# Substitutions in a minibinder against a MaoC-like dehydratase domain

The target is the "N-terminal of MaoC-like dehydratase domain-containing protein".

Target sequence: MKPELLYSELEVGRTFEPFTFHLTETLVNEYRTALGVWPQSVEESESEGREIAPAGLWGIWGRQAYLRDYTMPGGGILVGQDMEFSAPVFVGDVLNVQATVIEKYENHERKYITIESTAKIDHKLTCGVVRVKAIWPR

Starting binder: GRRHPGALLSMSMRVDPEGVFLTVSFRGPAIRQRATPAGVEEAIRFTRRMMRKYPRDSREYYYLFAALDSLRQLLYMLRQ

The two are predicted to dock like this:
């Protein structure tokens, strides 16, 4: 069983083990099938003759970056999410992802944590950033 | 919330005391809407209008489609 990721163990600047996220056709098809949301045409979803990766996958790799080796304690409350796009990402790309704790504070008895995950294409080109902010239960 | 240098598009959702808000920012200008079906539909209409201004092989089109795709997913989830 993976250990729980506890508030007391999260300090600003802590990093998590980097990992590789493969944007395969199979993964993309499974993702779209599960959500039931598809582009309205092939032409709409292509750029430079390549299929644009679903932006919702930012929420997937963004959380895997710190939940691959840990579990979230039950009772956490999502209070914000940011997604930044800084380079094109296509089906078939391979992303290198790493998370860092960037914010930790308490306010009115609530424990807040923000974790920022940064993705690079082929270890070189930063293509996206995801920040997840939540009230941590314990 | 710091914006990563070089980002051309950002999307954020926040829970404020006033409600849940969605912000879409493209190159500077931003659109802020309540995260309701009507607010998301308005953001979708704006995004589609902007997409018609750019060639499909441009970086601008790519970023606007990424926003459109995300907004459609959000709309679907809100209607469940």
């Amino acid at each position: 069983m993976k250990p729980e990721l506890l508030y007391s163990e999260l300090e600003v600047g802590r990093t998590f083990e980097p990992f590789t996220f493969h944007l395969t056709e199979t993964l993309v098809n499974e993702y779209r099938t599960a959500l039931g949301v598809w582009p309205q045409s092939v032409e709409e979803s292509e750029s430079e003759g390549r299929e644009i990766a679903p932006a919702g996958l930012w929420g997937i790799w963004g959380r895997q970056a710190y939940l691959r080796d840990y579990t979230m304690p039950g009772g956490g409350i999502l209070v914000g999410q940011d997604m930044e796009f800084s380079a094109p990402v296509f089906v078939g790309d391979v992303l290198n992802v790493q998370a860092t704790v960037i914010e930790k504070y308490e306010n009115h008895e609530r424990k807040y944590i923000t974790i920022e995950s940064t993705a690079k294409i082929d270890h070189k080109l930063t293509c996206g950033v995801v920040r997840v902010k939540a009230i941590w239960p314990r | 919330g710091r914006r990563h240098p070089g980002a051309l598009l950002s999307m954020s959702m926040r829970v404020d005391p006033e409600g849940v808000f969605l912000t879409v920012s493209f190159r500077g200008p931003a659109i802020r809407q309540r995260a309701t079906p009507a607010g998301v539909e308005e953001a979708i209409r704006f995004t589609r209008r902007m997409m018609r201004k750019y060639p499909r092989d441009s970086r601008e089109y790519y970023y606007l489609f990424a926003a459109l795709d995300s907004l459609r997913q959000l709309l679907y989830m809100l209607r469940q």

All structures and binding outcomes here are computed predictions, with no experimental measurements behind them.

## The second helix and N-terminal loop

The first candidate combines Y61E and Y76G in the binder's second helix. Y61 hydrogen-bonds to the backbone of target E44, while Y76 rests against target L35 and V37. For predicted binding, the pair is very harmful. Neither replacement keeps a steady contact, and binder R56 and Y62 also lose hydrogen bonds. Placing a carboxylate near an acidic loop and a flexible glycine in a helix could both contribute.

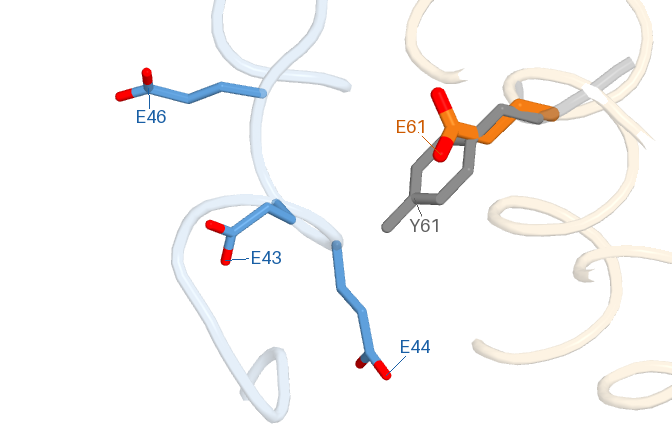
Y61E near target E43, E44 and E46, with the old side chain gray, the new one orange and target residues blue. Dashes in these pictures mark polar contacts in a single prediction; the description keeps to bonds found in a majority of the models.

A7L enlarges a binder loop residue that lies against target E84. The variant is predicted to reduce affinity. Leucine gives up that contact and only grazes target F85, suggesting that the position suits a smaller side chain.

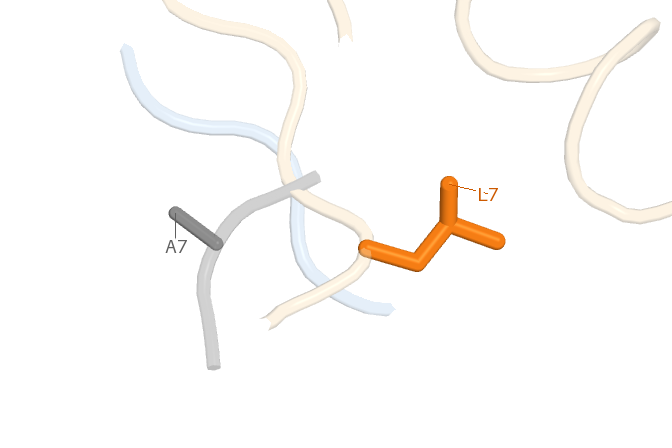
A7L, with the old binder laid onto the new pose and no target residue close enough to draw.

The next candidate pairs A7S, beside target E84, with R72Y. Binder R72 hydrogen-bonds to target Q40 and forms a salt bridge with target E44. Swap in both and the modelled binder ends up much weaker. Serine still meets E84, but tyrosine trades both polar interactions for contact with target V37. The lost charge pairing is a plausible cause, though this pair cannot establish it.

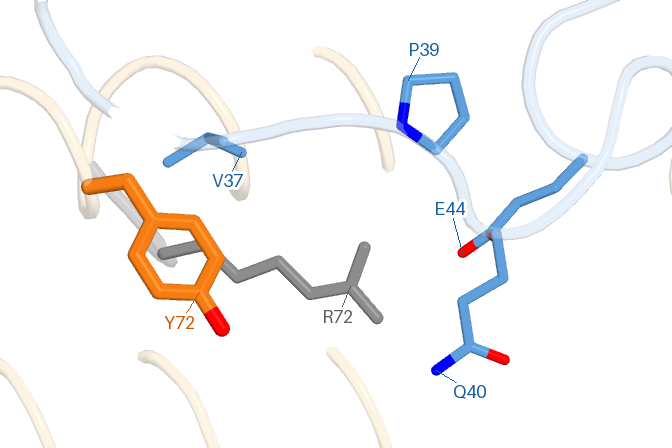
R72Y with target V37, P39, Q40 and E44.

## The paired strand

L9T and V15L alter the binder's first strand, where L9 and V15 pack against target F85 and V79, respectively, and form backbone hydrogen bonds with them. Applied to the running best, still the starting design, they disfavor predicted binding. Both replacements keep those interactions, so the contacts do not explain the decline.

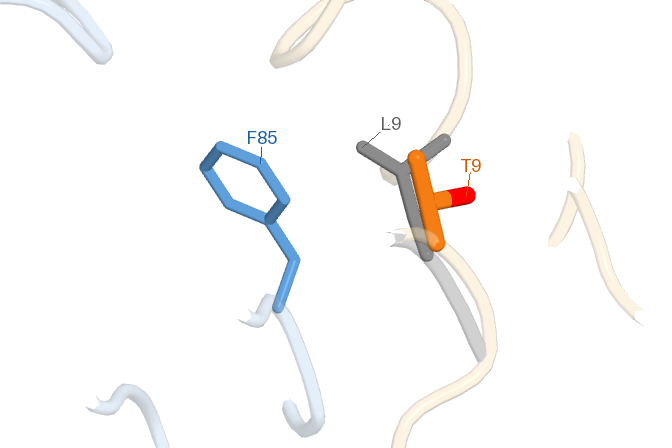
L9T beside target F85.

R14W replaces an arginine on the same strand that forms a salt bridge with target D82. The substitution makes predicted binding stronger. Tryptophan hydrogen-bonds to D82 and spreads over target V79, G80, D82 and K133. Its broad ring probably buries more surface while retaining a polar partner for the aspartate, and it removes a positive charge near K133. R14W is carried forward.

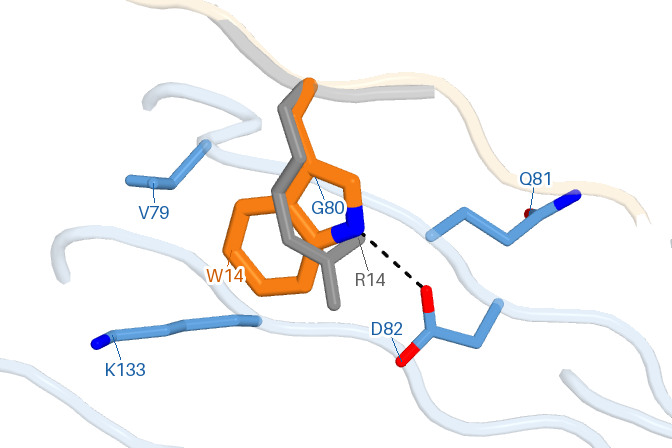
R14W with target V79, G80, Q81, D82 and K133.

## Around target residues 83 to 90

R59N and Y63E change the binder's second helix. R59 leans on target P88, and Y63 covers target F85, S86 and A87, hydrogen-bonding to the backbone of the latter two. The model indicates greatly impaired binding. N59 still reaches P88, but E63 loses the S86 hydrogen bond and the packing against A87. A charge beside the F85 ring may be costly, although N59 could share responsibility.

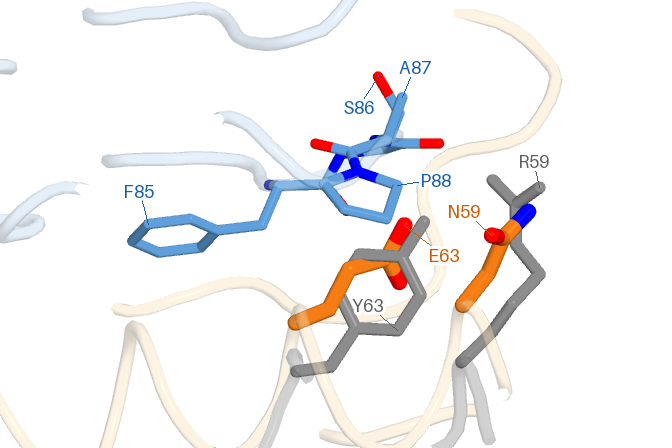
Y63E and R59N with target F85, S86, A87 and P88.

W14R removes the binder's tryptophan from the surface around target D82, while Y63L replaces the tyrosine over target residues 85 to 87. For predicted binding, the combination is inconsequential. R14 regains its salt bridge, and L63 packs along target F85 through P88 without hydrogen bonds. Since tryptophan was favored on its own, leucine may be offsetting its loss. The running best keeps W14 and Y63.

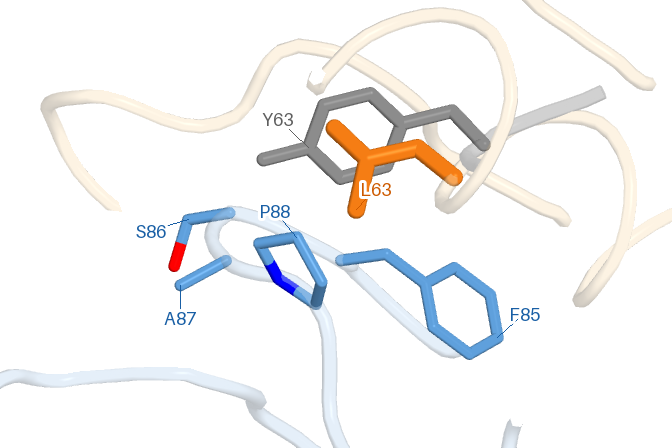
Y63L with target F85, S86, A87 and P88.

R56Q is tested with Y62W. Binder R56 hydrogen-bonds to target E43 and S47, while Y62 contacts target I52, P88 and V89. The variant is predicted to reduce affinity sharply. Q56 keeps only the bond to the E43 backbone, and W62 leaves P88 and V89 for target residues 44 to 47, still touching I52. Binder R59 and Y61 lose contacts too, so the larger ring may be unsettling its neighbors.

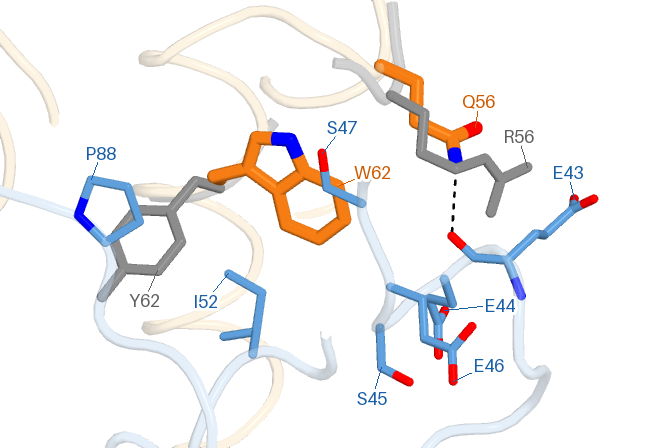
Y62W and R56Q with target E43 through S47, I52 and P88.

M11V and R59I replace binder residues that pack against target M83 and F85, and against target P88, respectively. With both swapped in, the binder is expected to bind more weakly. I59 retains P88, and V11 keeps the backbone pairing and contact with M83 but no longer reaches F85. Valine may be too short, although its effect is not isolated.

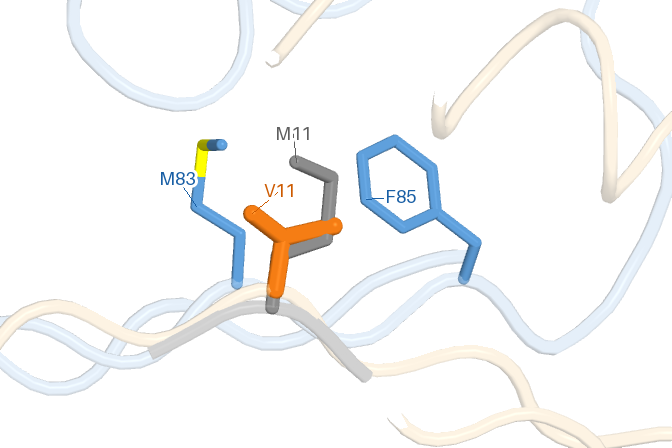
M11V with target M83 and F85.

## The helix face and the target's acidic loop

Y62I is combined with Q73E. Binder Y62 sits against target I52, P88 and V89, while Q73 hydrogen-bonds to target Y31 and touches target L35. Applied to the running best, the pair favors predicted binding. I62 loses the hydrogen bond to V89 but nestles among target S47, I52, P88 and F90. E73 retains its predecessor's contacts and adds target V37. A compact hydrophobe may fit the first site better, and an acid may suit nearby target R32, but the contributions cannot be separated. Both are carried forward.

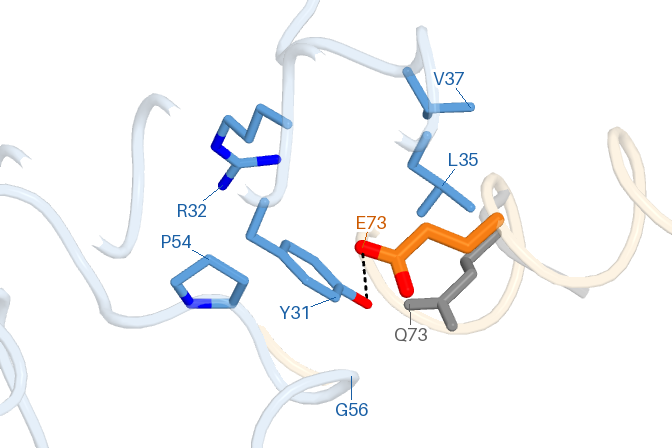
Q73E with target Y31, R32, L35, V37, P54 and G56.

R72Y now appears alone, replacing the binder arginine that engages target Q40 and E44. It makes computed binding weaker. Tyrosine hydrogen-bonds to Q40 but cannot form the E44 salt bridge. Binder R48 picks up a bridge to E44, apparently without compensating, which points to a preference for positive charge at position 72 itself.

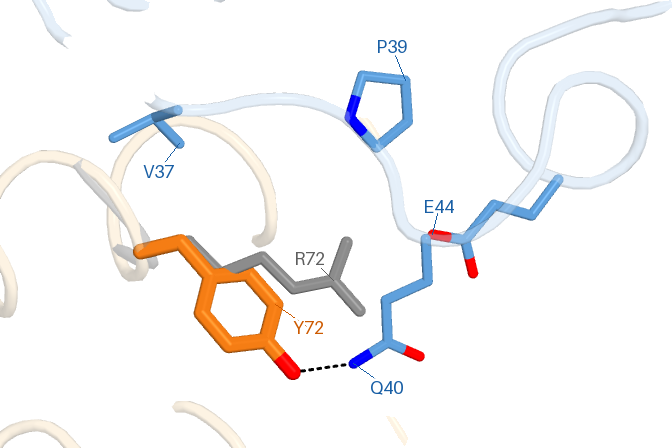
R72Y with target V37, P39, Q40 and E44.

F65M replaces a binder ring that packs against target P39, E44, S45 and I52. The prediction is severely impaired binding. Methionine keeps the latter three contacts and exchanges P39 for target E46. A flexible, nonpolar chain may support this loop less well than a flat ring, though the modest contact changes hardly explain so large a drop.

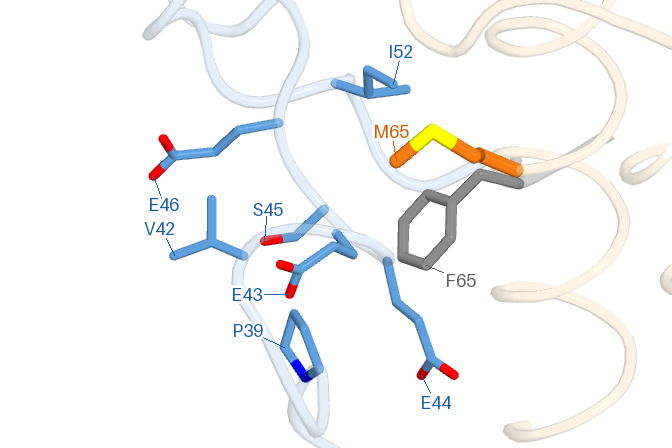
F65M with target P39, V42 through E46, and I52.

R2I and R72M remove two binder arginines, one with a backbone hydrogen bond to target R131 and the other engaging target Q40 and E44. For predicted binding, the pair is harmful. I2 has no stable partner, and M72 merely brushes target V37. This agrees with a need for charge at position 72, although I2 may contribute.

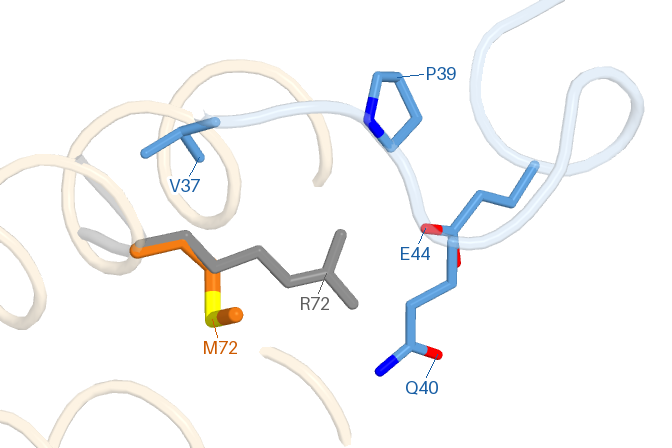
R72M with target V37, P39, Q40 and E44.

## The N-terminal loop and central helix contacts

A7S, tested alone, adds a hydroxyl to the binder alanine against target E84. The variant is predicted to be affinity-neutral and is not retained. Serine lightly touches target E84, F85 and S86. Its small size probably explains why it is tolerated where leucine is not, and the result suggests that R72Y drove the decline when the two were paired.

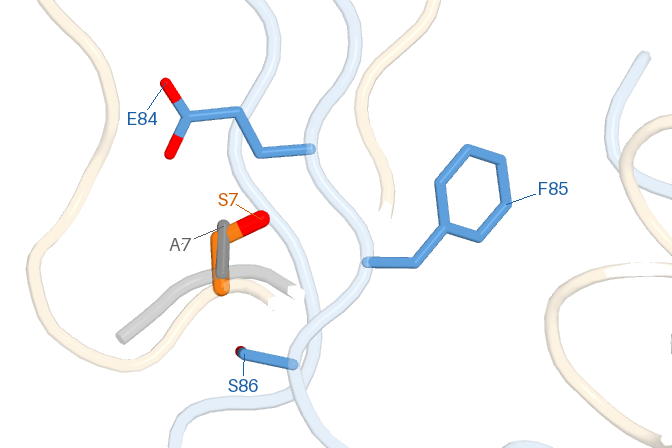
A7S with target E84, F85 and S86.

R48F changes a residue in the binder's first helix that now only skims target Q40, and F65T replaces the ring against target P39, E44, S45 and I52. Swap in both and the modelled binder ends up far weaker. F48 makes marginal contact with E44, T65 retains only E44 and I52, and binder R56 and Y61 lose their hydrogen bonds to the target loop. Threonine is probably too small to support that loop, though F48 remains a possible factor.

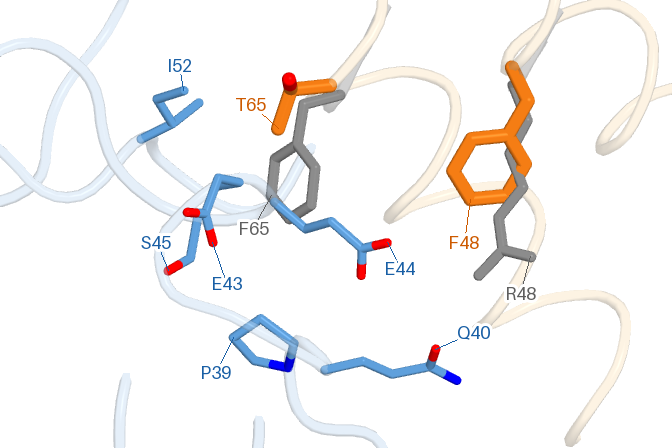
F65T and R48F with target P39, Q40, E43, E44, S45 and I52.

Y63L and F65R replace the binder's rings against target F85 through P88 and against target P39, E44, S45 and I52. Applied to the running best, they are binding-neutral in the model and are not kept. L63 preserves the packing without the hydrogen bonds. R65 touches E44 and I52 and hydrogen-bonds to the E44 backbone. Arginine also loses P39, so that contact appears dispensable. Its flat, positive end may suit the acidic loop better than methionine or threonine does, unless L63 is masking a cost.

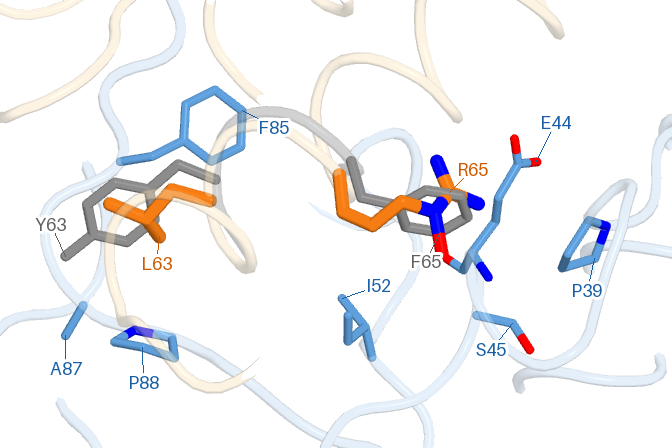
Y63L and F65R with target P39, E44, S45, I52, F85, A87 and P88.

R2P is paired with S70Y. Binder R2 hydrogen-bonds through its backbone to target R131, while S70 scarcely reaches target A55 and M83. Together, the substitutions make predicted binding stronger. P2 gives up the hydrogen bond and only grazes target E84, whereas Y70 packs against target A55, G56 and M83. Binder E73 also gains a salt bridge with target R32. Tyrosine plausibly fills space that serine left empty, though proline may help by stiffening the terminus. Both are carried forward.

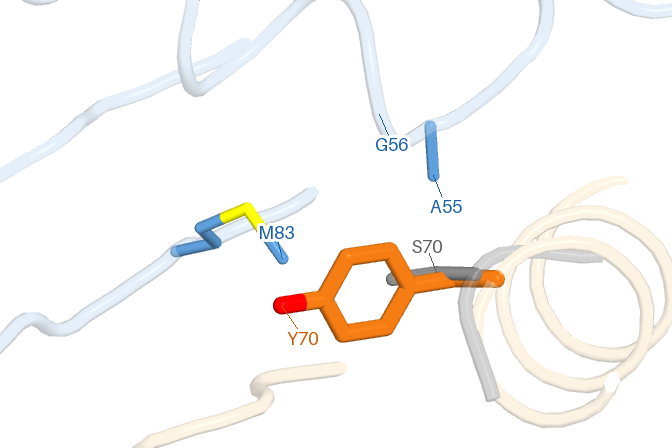
S70Y with target A55, G56 and M83.

R3M changes a binder residue in slight contact with target E84 and R131, and M11L changes the one packed against target M83 and F85. The model indicates essentially unaltered binding, and neither is retained. M3 settles against E84, while L11 preserves the backbone pairing and both side-chain contacts. Unlike valine, leucine appears long enough to stand in for methionine.

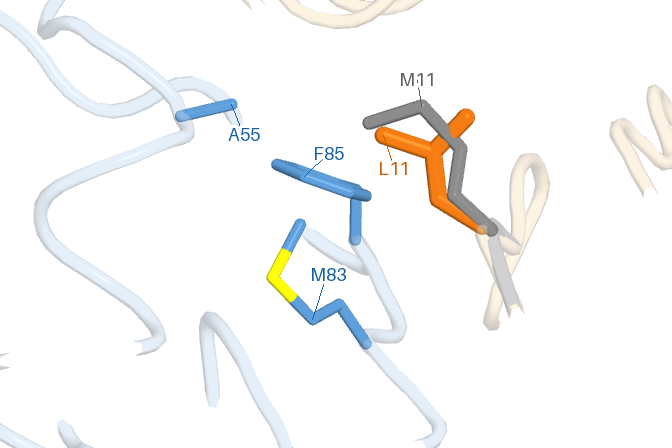
M11L with target A55, M83 and F85.

## The overall best design

The best design carries R2P, R14W, Y62I, S70Y and Q73E. It is predicted to bind far better than the starting design, with a confidently modelled interface.

Final binder: GPRHPGALLSMSMWVDPEGVFLTVSFRGPAIRQRATPAGVEEAIRFTRRMMRKYPRDSREYIYLFAALDYLRELLYMLRQ

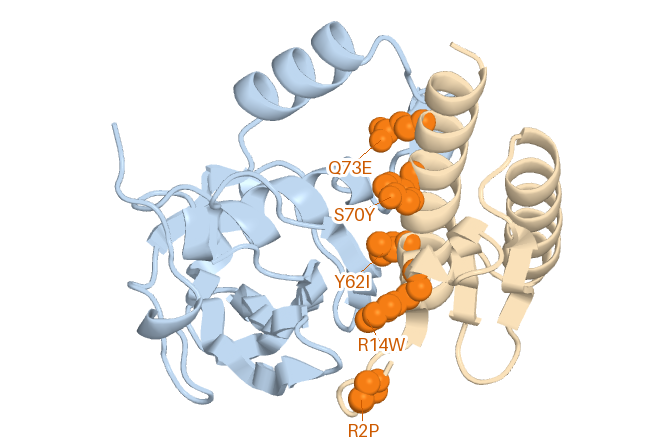
The final complex, with the target pale blue, the binder pale orange and side chains that differ from the start as orange spheres.

## What the target wants from a binder

The predictions favor a binder strand, residues 8 to 15, paired through its backbone with target residues 79 to 85. Along it, they favor tryptophan at 14, a hydrophobe at 11 long enough to reach target F85, and the original L9 and V15. Binder position 7 is best kept small.

On the binder's second helix, the favored arrangement has isoleucine at 62 against target I52, P88 and F90, tyrosine or possibly leucine at 63, and tyrosine at 70 over target A55 and M83. Position 65 suits phenylalanine, with arginine tolerated alongside L63. Binder D69 and E73 complement target R32, while R72 complements target Q40 and E44. Support for I62, Y70 and E73 comes only from paired substitutions.

The clearest changes to avoid are leucine at binder position 7, methionine at 65 and loss of the arginine at 72. With less certainty, because each was tested with a partner, the predictions also disfavor glutamate at 61 or 63, tryptophan at 62, valine at 11, threonine at 65, glycine at 76, and replacement of R56 or R59.